User: The target is a bacterial flavin reductase family protein: MQLDPKNELSEELRRTMRLWATGVTVVTTQFGQRRSGMTVSAFTSISLEPPRVLVLLQKESVTCRLIRKSRIFAVSILGEGQEAISRQFAGLTALPEGADRFNGVRFVSHSTGSPVLADALAWMDCRVLRVINAGTHYMISGEVLATGRKESRSRPLVYQNRKYWRLAHSEPEI
The starting binder is a nanobody: QVQLVETGGGLVQPGGSLRLSCTASGFTLSSYVVTWYRQAPGKQRELVAVISEGGDETNYTDSVRGRFTISRDNTKNMVYLQMNSLKPEDTAVYYCNVSESESWGQGTQVTVSS

Structure prediction before any mutation:
């Protein structure tokens, strides 16, 4: 058996990227009666003025295709204790017949109608600005129309090395 | 152009075993959560098993838990479903798919009959 050299580099990059720690988000959208959402770690702020963010979504995902039609999306940042929600929006939960990924998850709407996870650590409600082809993914930039944060002091859910982590509560050091 | 191909189905007696394979051309399966589904005649397609991108998290519908094992070999771009202790109610066409894709392969027929 011989491995494709491009395939081997892709696997090396996968191993490298496991070392990079991220927060965890759920990116959601609504188009008519259809809703969709997916867990995304490839999220970043672009700028505060103007208020812009970026997500990278796999082209084949229903969420990505629906965002391209709806031109709206929300980003819900997950907090500690929300590992089950992260797995569910990643497609790793055996859901009841007829249920979608929102099963058992409270959500609300704000400016665009995109579902915002009600118990998220923080959220951004966005309109799409640009959709850029990046091969297997689209890079989707958005203008933030509304944003909010949980009032209680929760710590973020962290993803690294294919595991969920919590930030330490306090560091009595230095 | 995403193409998924299911193989390994067949006719077996109750209590028998089969190993299904899912392969892809035109993309790398290792970037995706992969799910096996099945559809019996006249019924809705149902989730059977799911495996994370790296293979370290799995889940199953209750009716197959303990009998079926999903696994992957990312170096071969393959996902498998090992089916043991097969029962007549496991008779169905089995499909693999990446999370929430709307494109389906032909599937592979599994028939469990005495």
């Amino acid at each position: 058996m011989q491995l494709d050299p491009k395939n081997e580099l892709s696997e090396e990059l996968r191993r490298t990227m496991r070392l990079w720690a991220t927060g965890v988000t759920v990116v959601t959208t609504q188009f008519g009666q259809r809703r969709s959402g997916m867990t995304v770690s490839a999220f970043t702020s672009i700028s505060l003025e103007p208020p812009r963010v970026l997500v990278l979504l796999q082209k084949e995902s229903v969420t990505c295709r629906l965002i391209r039609k709806s031109r709206i999306f929300a980003v819900s940042i997950l907090g500690e204790g929300q590992e089950a929600i992260s797995r569910q929006f990643a497609g790793l939960t055996a859901l009841p017949e007829g249920a979608d990924r929102f099963n058992g998850v409270r959500f609300v709407s704000h400016s665009t109608g995109s579902p915002v996870l009600a118990d998220a650590l923080a959220w951004m409600d966005c309109r799409v600005l640009r959709v850029i082809n990046a091969g297997t993914h689209y890079m989707i930039s958005g203008e933030v129309l509304a944003t909010g944060r949980k009032e209680s002091r929760s710590r973020p859910l962290v993803y690294q090395n294919r595991k969920y982590w919590r930030l330490a509560h306090s560091e009595p050091e230095i | 152009q995403v193409q998924l191909v299911e193989t390994g189905g067949g006719l077996v007696q109750p209590g028998g075993s089969l190993r299904l394979s899912c392969t892809a051309s035109g993309f790398t399966l290792s970037s995706y959560v992969v799910t096996w589904y099945r559809q019996a005649p006249g019924k809705q397609r149902e989730l059977v098993a799911v495996i994370s991108e790296g293979g370290d998290e799995t889940n199953y519908t209750d009716s197959v838990r303990g009998r079926f094992t999903i696994s992957r070999d990312n170096t071969k771009n393959m996902v498998y479903l090992q089916m043991n202790s097969l029962k007549p109610e496991d008779t169905a066409v089995y499909y693999c798919n990446v999370s929430e894709s709307e494109s389906w392969g032909q599937g592979t027929q599994v028939t469990v009959s005495s």
How does it sit?

Advisor: The structures and outcomes here are a model's predictions, plausible but unmeasured. With each chain numbered sequentially, the binder's CDR1 lies against target Arg14 and Gln58. Its Val33, Val50 and Ser52 gather around target Leu92, while acidic residues in CDR2 and CDR3 pair with target arginines.

User: In the opening round, true or false: S31I/G54M weakens binding.

Advisor: False; predicted binding becomes far stronger. In CDR1, Ile31 keeps the backbone hydrogen bond to target Gln58 and adds contact with Thr136. In CDR2, Met54 trades a backbone bond to target Arg162 for packing against Arg14 and Arg162. Binder Tyr32 gains a bond to target Glu60's backbone, while binder Ser30 loses its backbone bond to Arg14. Added nonpolar contact probably helps, though the credit is shared. This becomes the reference, the design that later mutations build on.

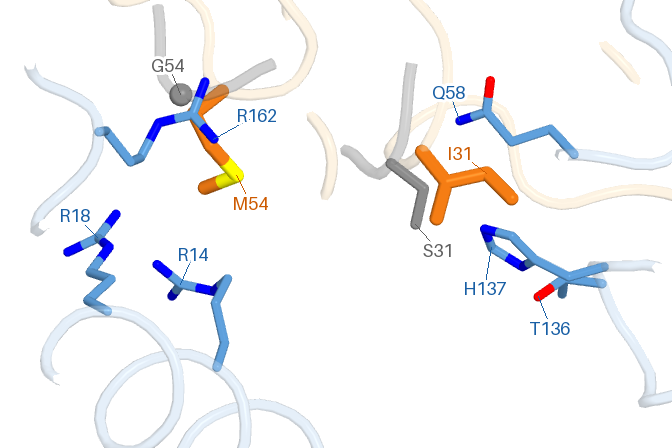
S31I/G54M near Arg14, Gln58, Thr136 and Arg162, with old side chains gray, new ones orange and target residues blue. In every panel, a dashed line is a polar contact in that particular model; the text counts only contacts that most of the models share.

User: Is M54S affinity-enhancing, reducing or neutral?

Advisor: Affinity-reducing, the model predicts. Serine only grazes target Arg18 and Arg162, suggesting that methionine's length is needed to lie along the arginine side chains. Met54 stays.

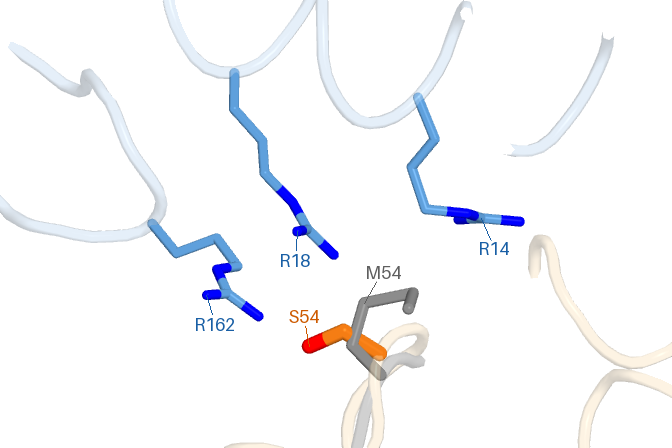
M54S beside target Arg14, Arg18 and Arg162.

User: True or false: Y32N/N59F changes binding very little.

Advisor: False; predicted binding deteriorates sharply, with no reliable pose. The mutations remove the ring lying against target Gln58 and Glu60, and the CDR2 asparagine that bonds to target Leu92's backbone. Either loss could be responsible.

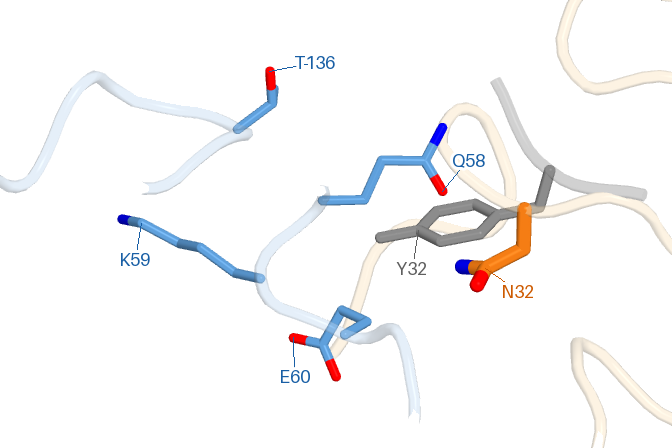
Y32N near target Gln58, Lys59 and Glu60.

User: Does Y32Q/D56N make a weaker binder?

Advisor: Yes, much weaker in the prediction, and its placement is uncertain. The Tyr32 ring goes again, along with the charge behind Asp56's salt bridge to target Arg162. The reference keeps both.

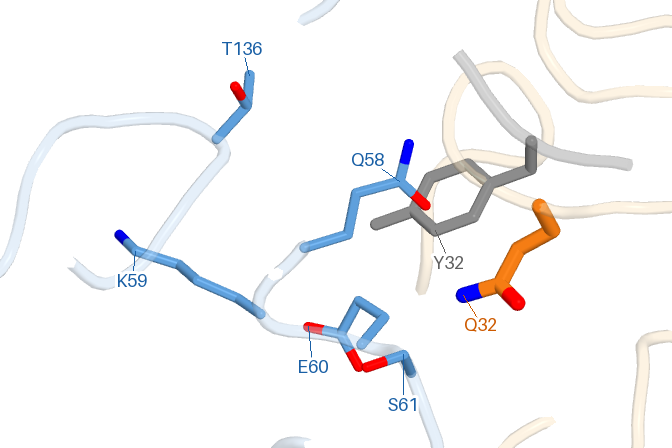
Y32Q near target Gln58, Glu60 and Ser61.

User: How would you categorise I31P/D56E?

Advisor: As strongly affinity-reducing in the model. Pro31 still reaches target Gln58 and Thr136, while Glu56 touches Arg162 without the salt bridge. The longer acid may fit poorly, or proline may strain CDR1.

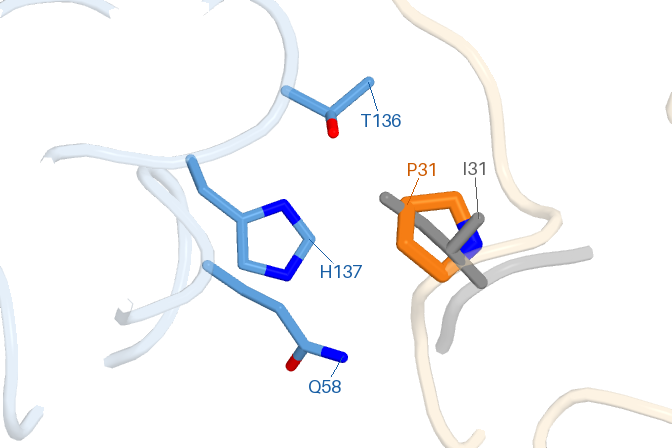
I31P beside target Gln58, Thr136 and His137.

User: True or false: S101G leaves binding much the same.

Advisor: False; predicted binding improves. This CDR3 serine only brushes target Val62, and glycine makes no lasting contact, but the neighbouring binder Glu102 now rests against Val62. A more flexible loop may let it settle there. The reference takes Gly101.

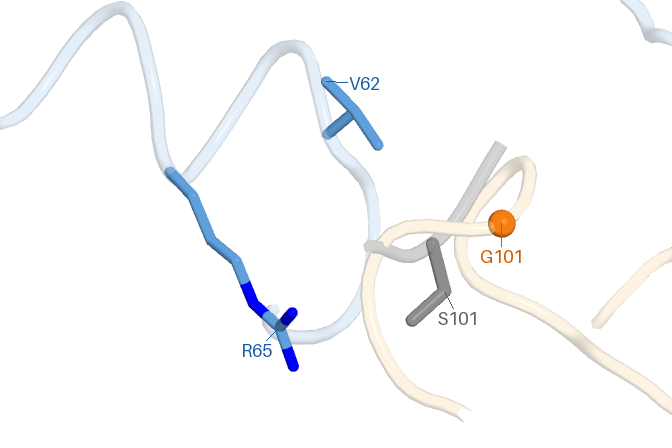
S101G near target Val62 and Arg65.

User: True or false: V50E/E102D weakens binding.

Advisor: True; it is predicted to be far weaker, with no dependable pose. Glu50 puts a charge where CDR2 meets the hydrophobic target Leu92. Asp102 shortens a side chain that reaches target Arg34 and Val62. Both could hurt.

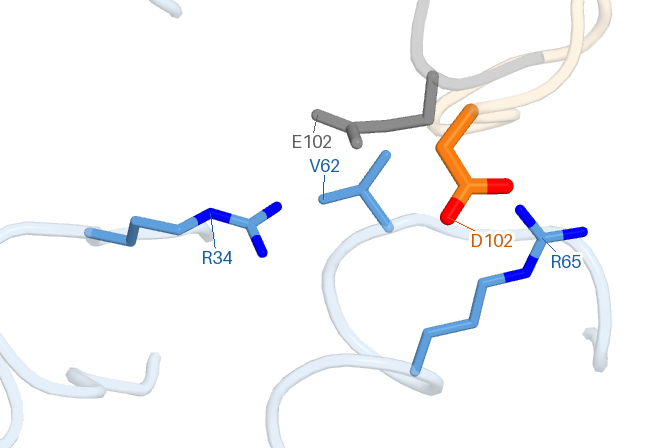
E102D, laid onto the earlier pose, near target Arg34, Val62 and Arg65.

User: Which category does V50Y fall into?

Advisor: Affinity-reducing, by a large predicted margin. The model cannot place this binder with confidence. Valine fits against target Leu92, where a tyrosine ring is probably too bulky.

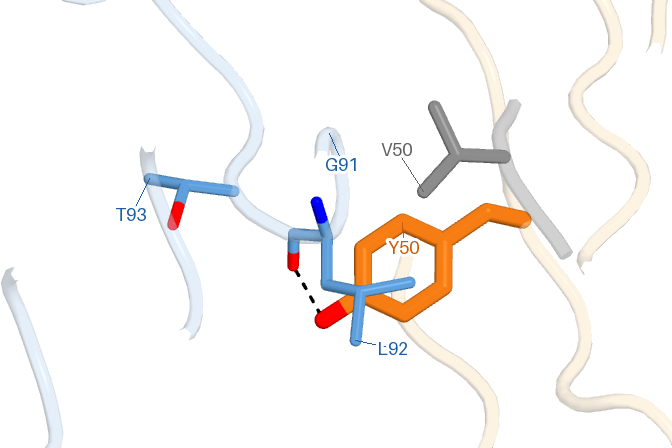
V50Y beside target Gly91, Leu92 and Thr93.

User: Is binding about the same with I31K?

Advisor: No; computed binding falls steeply and no convincing pose emerges. Isoleucine offers target Thr136 a compact nonpolar surface, whereas lysine brings a positive charge that may be unwelcome on this arginine-rich face.

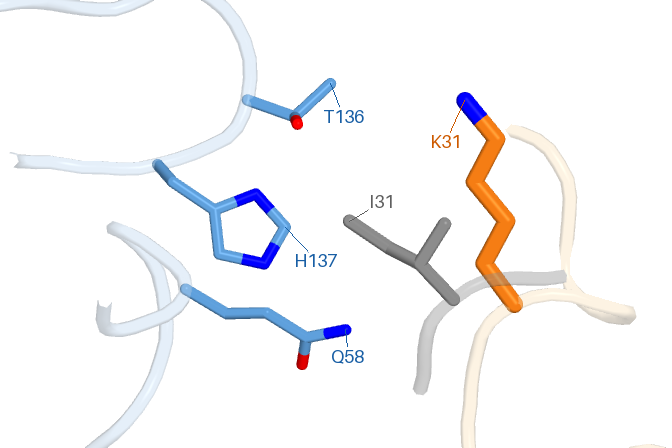
I31K near target Gln58, Thr136 and His137.

User: True or false: V33R/N59D gives a weaker binder.

Advisor: True, far weaker by prediction, and without a trustworthy pose. CDR1's Val33 touches target Leu92, and Asn59 bonds to that residue's backbone. Both become charged, which probably suits the hydrophobic patch poorly, though their effects cannot be separated.

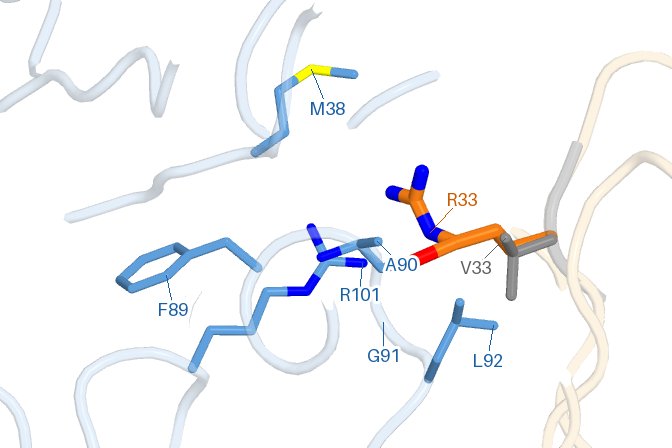
V33R near target Ala90, Leu92 and Arg101.

User: Categorise L29F/E53D: enhancing, reducing or neutral?

Advisor: Affinity-enhancing, as modelled. In CDR2, Glu53 only skims target Gln58, whereas the shorter Asp53 forms a salt bridge with Arg162. Neither leucine nor phenylalanine at 29 holds a target contact, but nearby binder Phe27 now meets target Glu60. The bridge is a plausible cause, though Phe29 may help shape CDR1. Both join the reference.

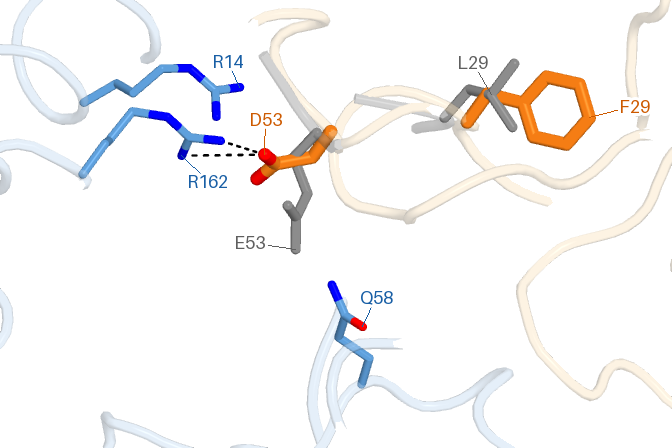
L29F/E53D with target Arg14, Gln58 and Arg162.

User: True or false: I51F makes little difference.

Advisor: False; predicted binding is much worse and the pose is unresolved. Ile51 has only marginal contact with target Leu92, so contacts explain little. The larger ring may disturb CDR2's own packing.

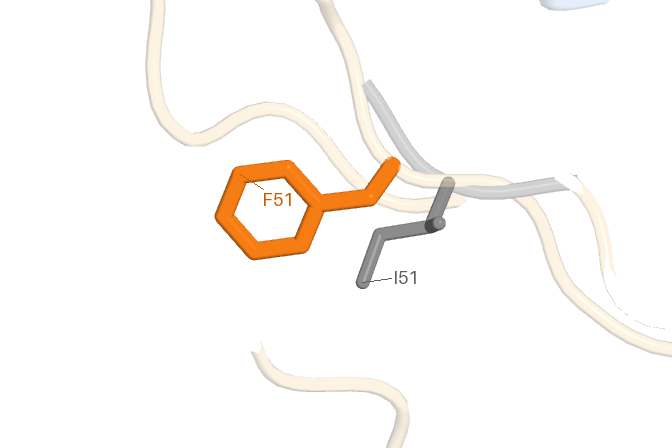
I51F, with no target residue close enough to draw.

User: Does V34I weaken binding?

Advisor: No, it is predicted to strengthen it. Neither side chain at this CDR1 position steadily touches the target, and binder Phe27 loses its packing against target Glu60. The contacts do not explain the gain; better internal packing is one possibility. Ile34 enters the reference.

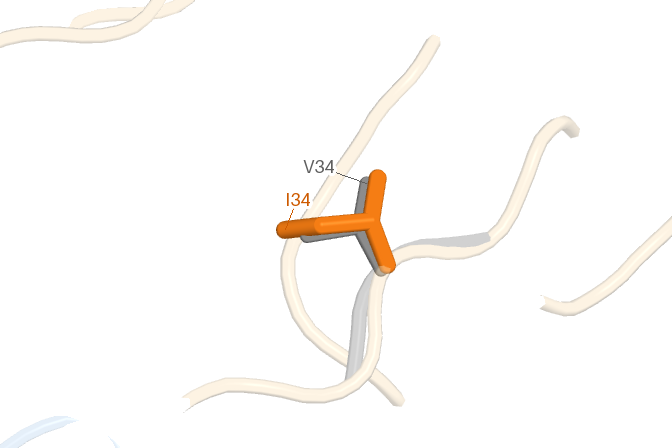
V34I, with no target residue near enough to show.

User: How does V50Y classify on this reference?

Advisor: Again strongly affinity-reducing in the prediction, with no settled pose. The intervening mutations do not seem to make room for a ring beside target Leu92.

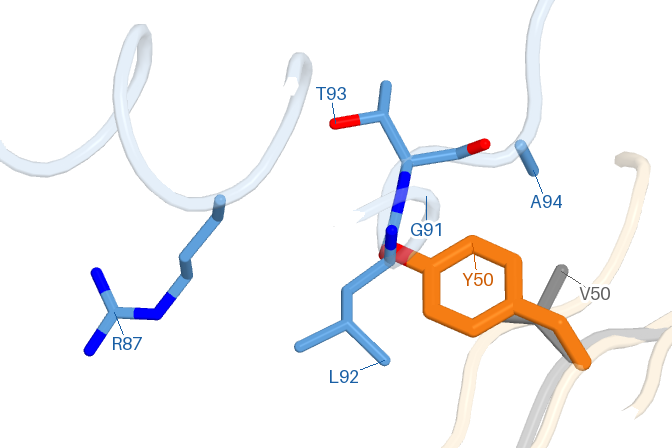
V50Y, laid onto the earlier pose, near target Arg87, Leu92 and Ala94.

User: True or false: I31L/N59T hardly changes binding.

Advisor: False; modelled binding declines. Leu31 keeps the backbone bond to target Gln58 and contact with Thr136, but no longer nestles against Gln58. Thr59 preserves the bond to target Leu92 and adds contact with Ala94. Isoleucine's shape may fit better, but either mutation could be the cause.

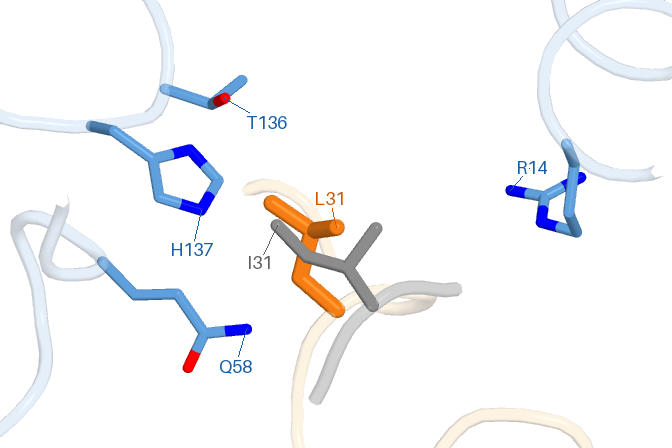
I31L near target Gln58, Thr136 and His137.

User: True or false: F27H/S52R weakens binding.

Advisor: True, and the predicted drop is large. His27 loses a faint contact with target Glu60. Unlike the small serine, Arg52 leans on target Leu92 and bonds to Tyr159, but brings positive charge close to Arg162. Binder Tyr32 also loses its Gln58 contact and Glu60 bond. Repulsion and a disturbed CDR1 may outweigh the additions.

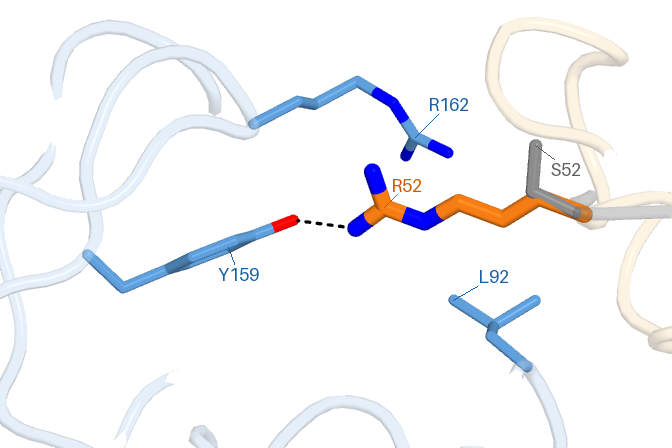
S52R among target Leu92, Tyr159 and Arg162.

User: Where would you class N59D/E102K?

Advisor: As heavily affinity-reducing, with the binder predicted to sit differently. Asp59 leaves target Leu92 for target Phe31, Gly32 and Gln33. Lys102 loses the Arg34 salt bridge and Val62 contact, as a charge reversal would suggest, though the blame may be shared.

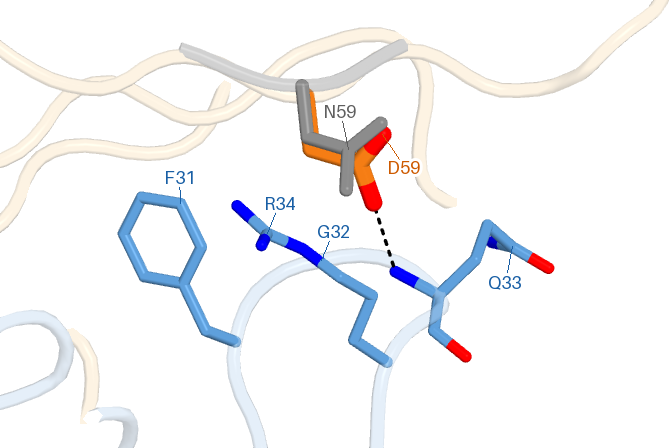
N59D near target Phe31, Gly32 and Gln33, with the old binder laid onto the new pose.

User: True or false: T28S changes binding very little.

Advisor: False; predicted binding worsens. CDR1's Thr28 rests against target Thr136, and serine loses that contact, probably for lack of the methyl group. Binder Glu100 also slips off target Val62. Thr28 stays.

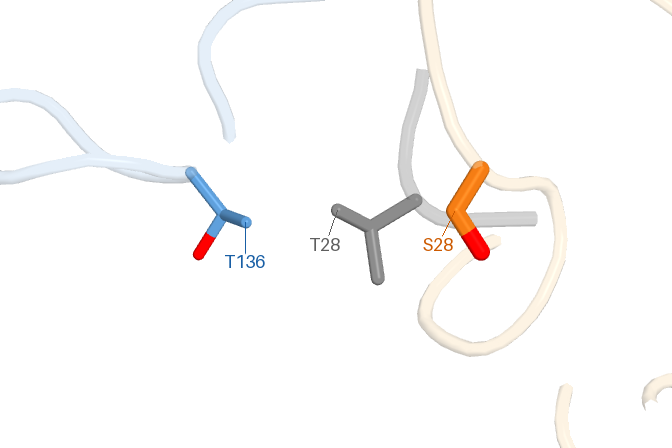
T28S beside target Thr136.

User: Which design comes out best?

Advisor: The one carrying L29F/S31I/V34I/E53D/G54M/S101G, predicted to bind far better than the start, with a confidently modelled interface.
Its sequence is: QVQLVETGGGLVQPGGSLRLSCTASGFTFSIYVITWYRQAPGKQRELVAVISDMGDETNYTDSVRGRFTISRDNTKNMVYLQMNSLKPEDTAVYYCNVSEGESWGQGTQVTVSS

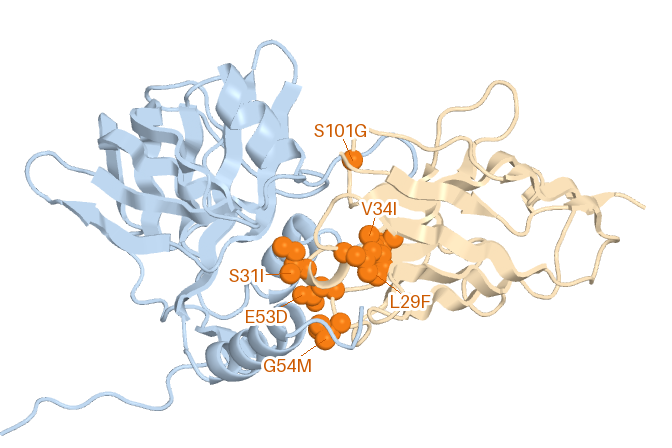
The final complex, with the target pale blue, the binder pale orange and mutated side chains as orange spheres.

User: What does this target want from a binder?

Advisor: The predictions favor acids facing its arginines: Asp53 at Arg14 and Arg162, Asp56 at Arg162, Glu57 at Arg87, Glu100 at Arg101 and Glu102 at Arg34. They also favor the long, nonpolar Met54 lying along target Arg14 and Arg162.

Around target Leu92, they favor the compact hydrophobic Val33 and Val50, with Asn59 bonding to its backbone. In CDR1, they favor branched Thr28 and Ile31 against target Thr136, and Tyr32's ring against target Gln58 and Glu60, although positions 32, 33 and 59 change only alongside other mutations. Gly101 and Ile34 appear to help indirectly.

The predictions argue against aromatic bulk at binder positions 50 and 51, shrinking 28 or 54, and lysine at 31. Less certainly, since the evidence comes from paired mutations, they disfavor charges around target Leu92 and positive side chains facing the target's arginines.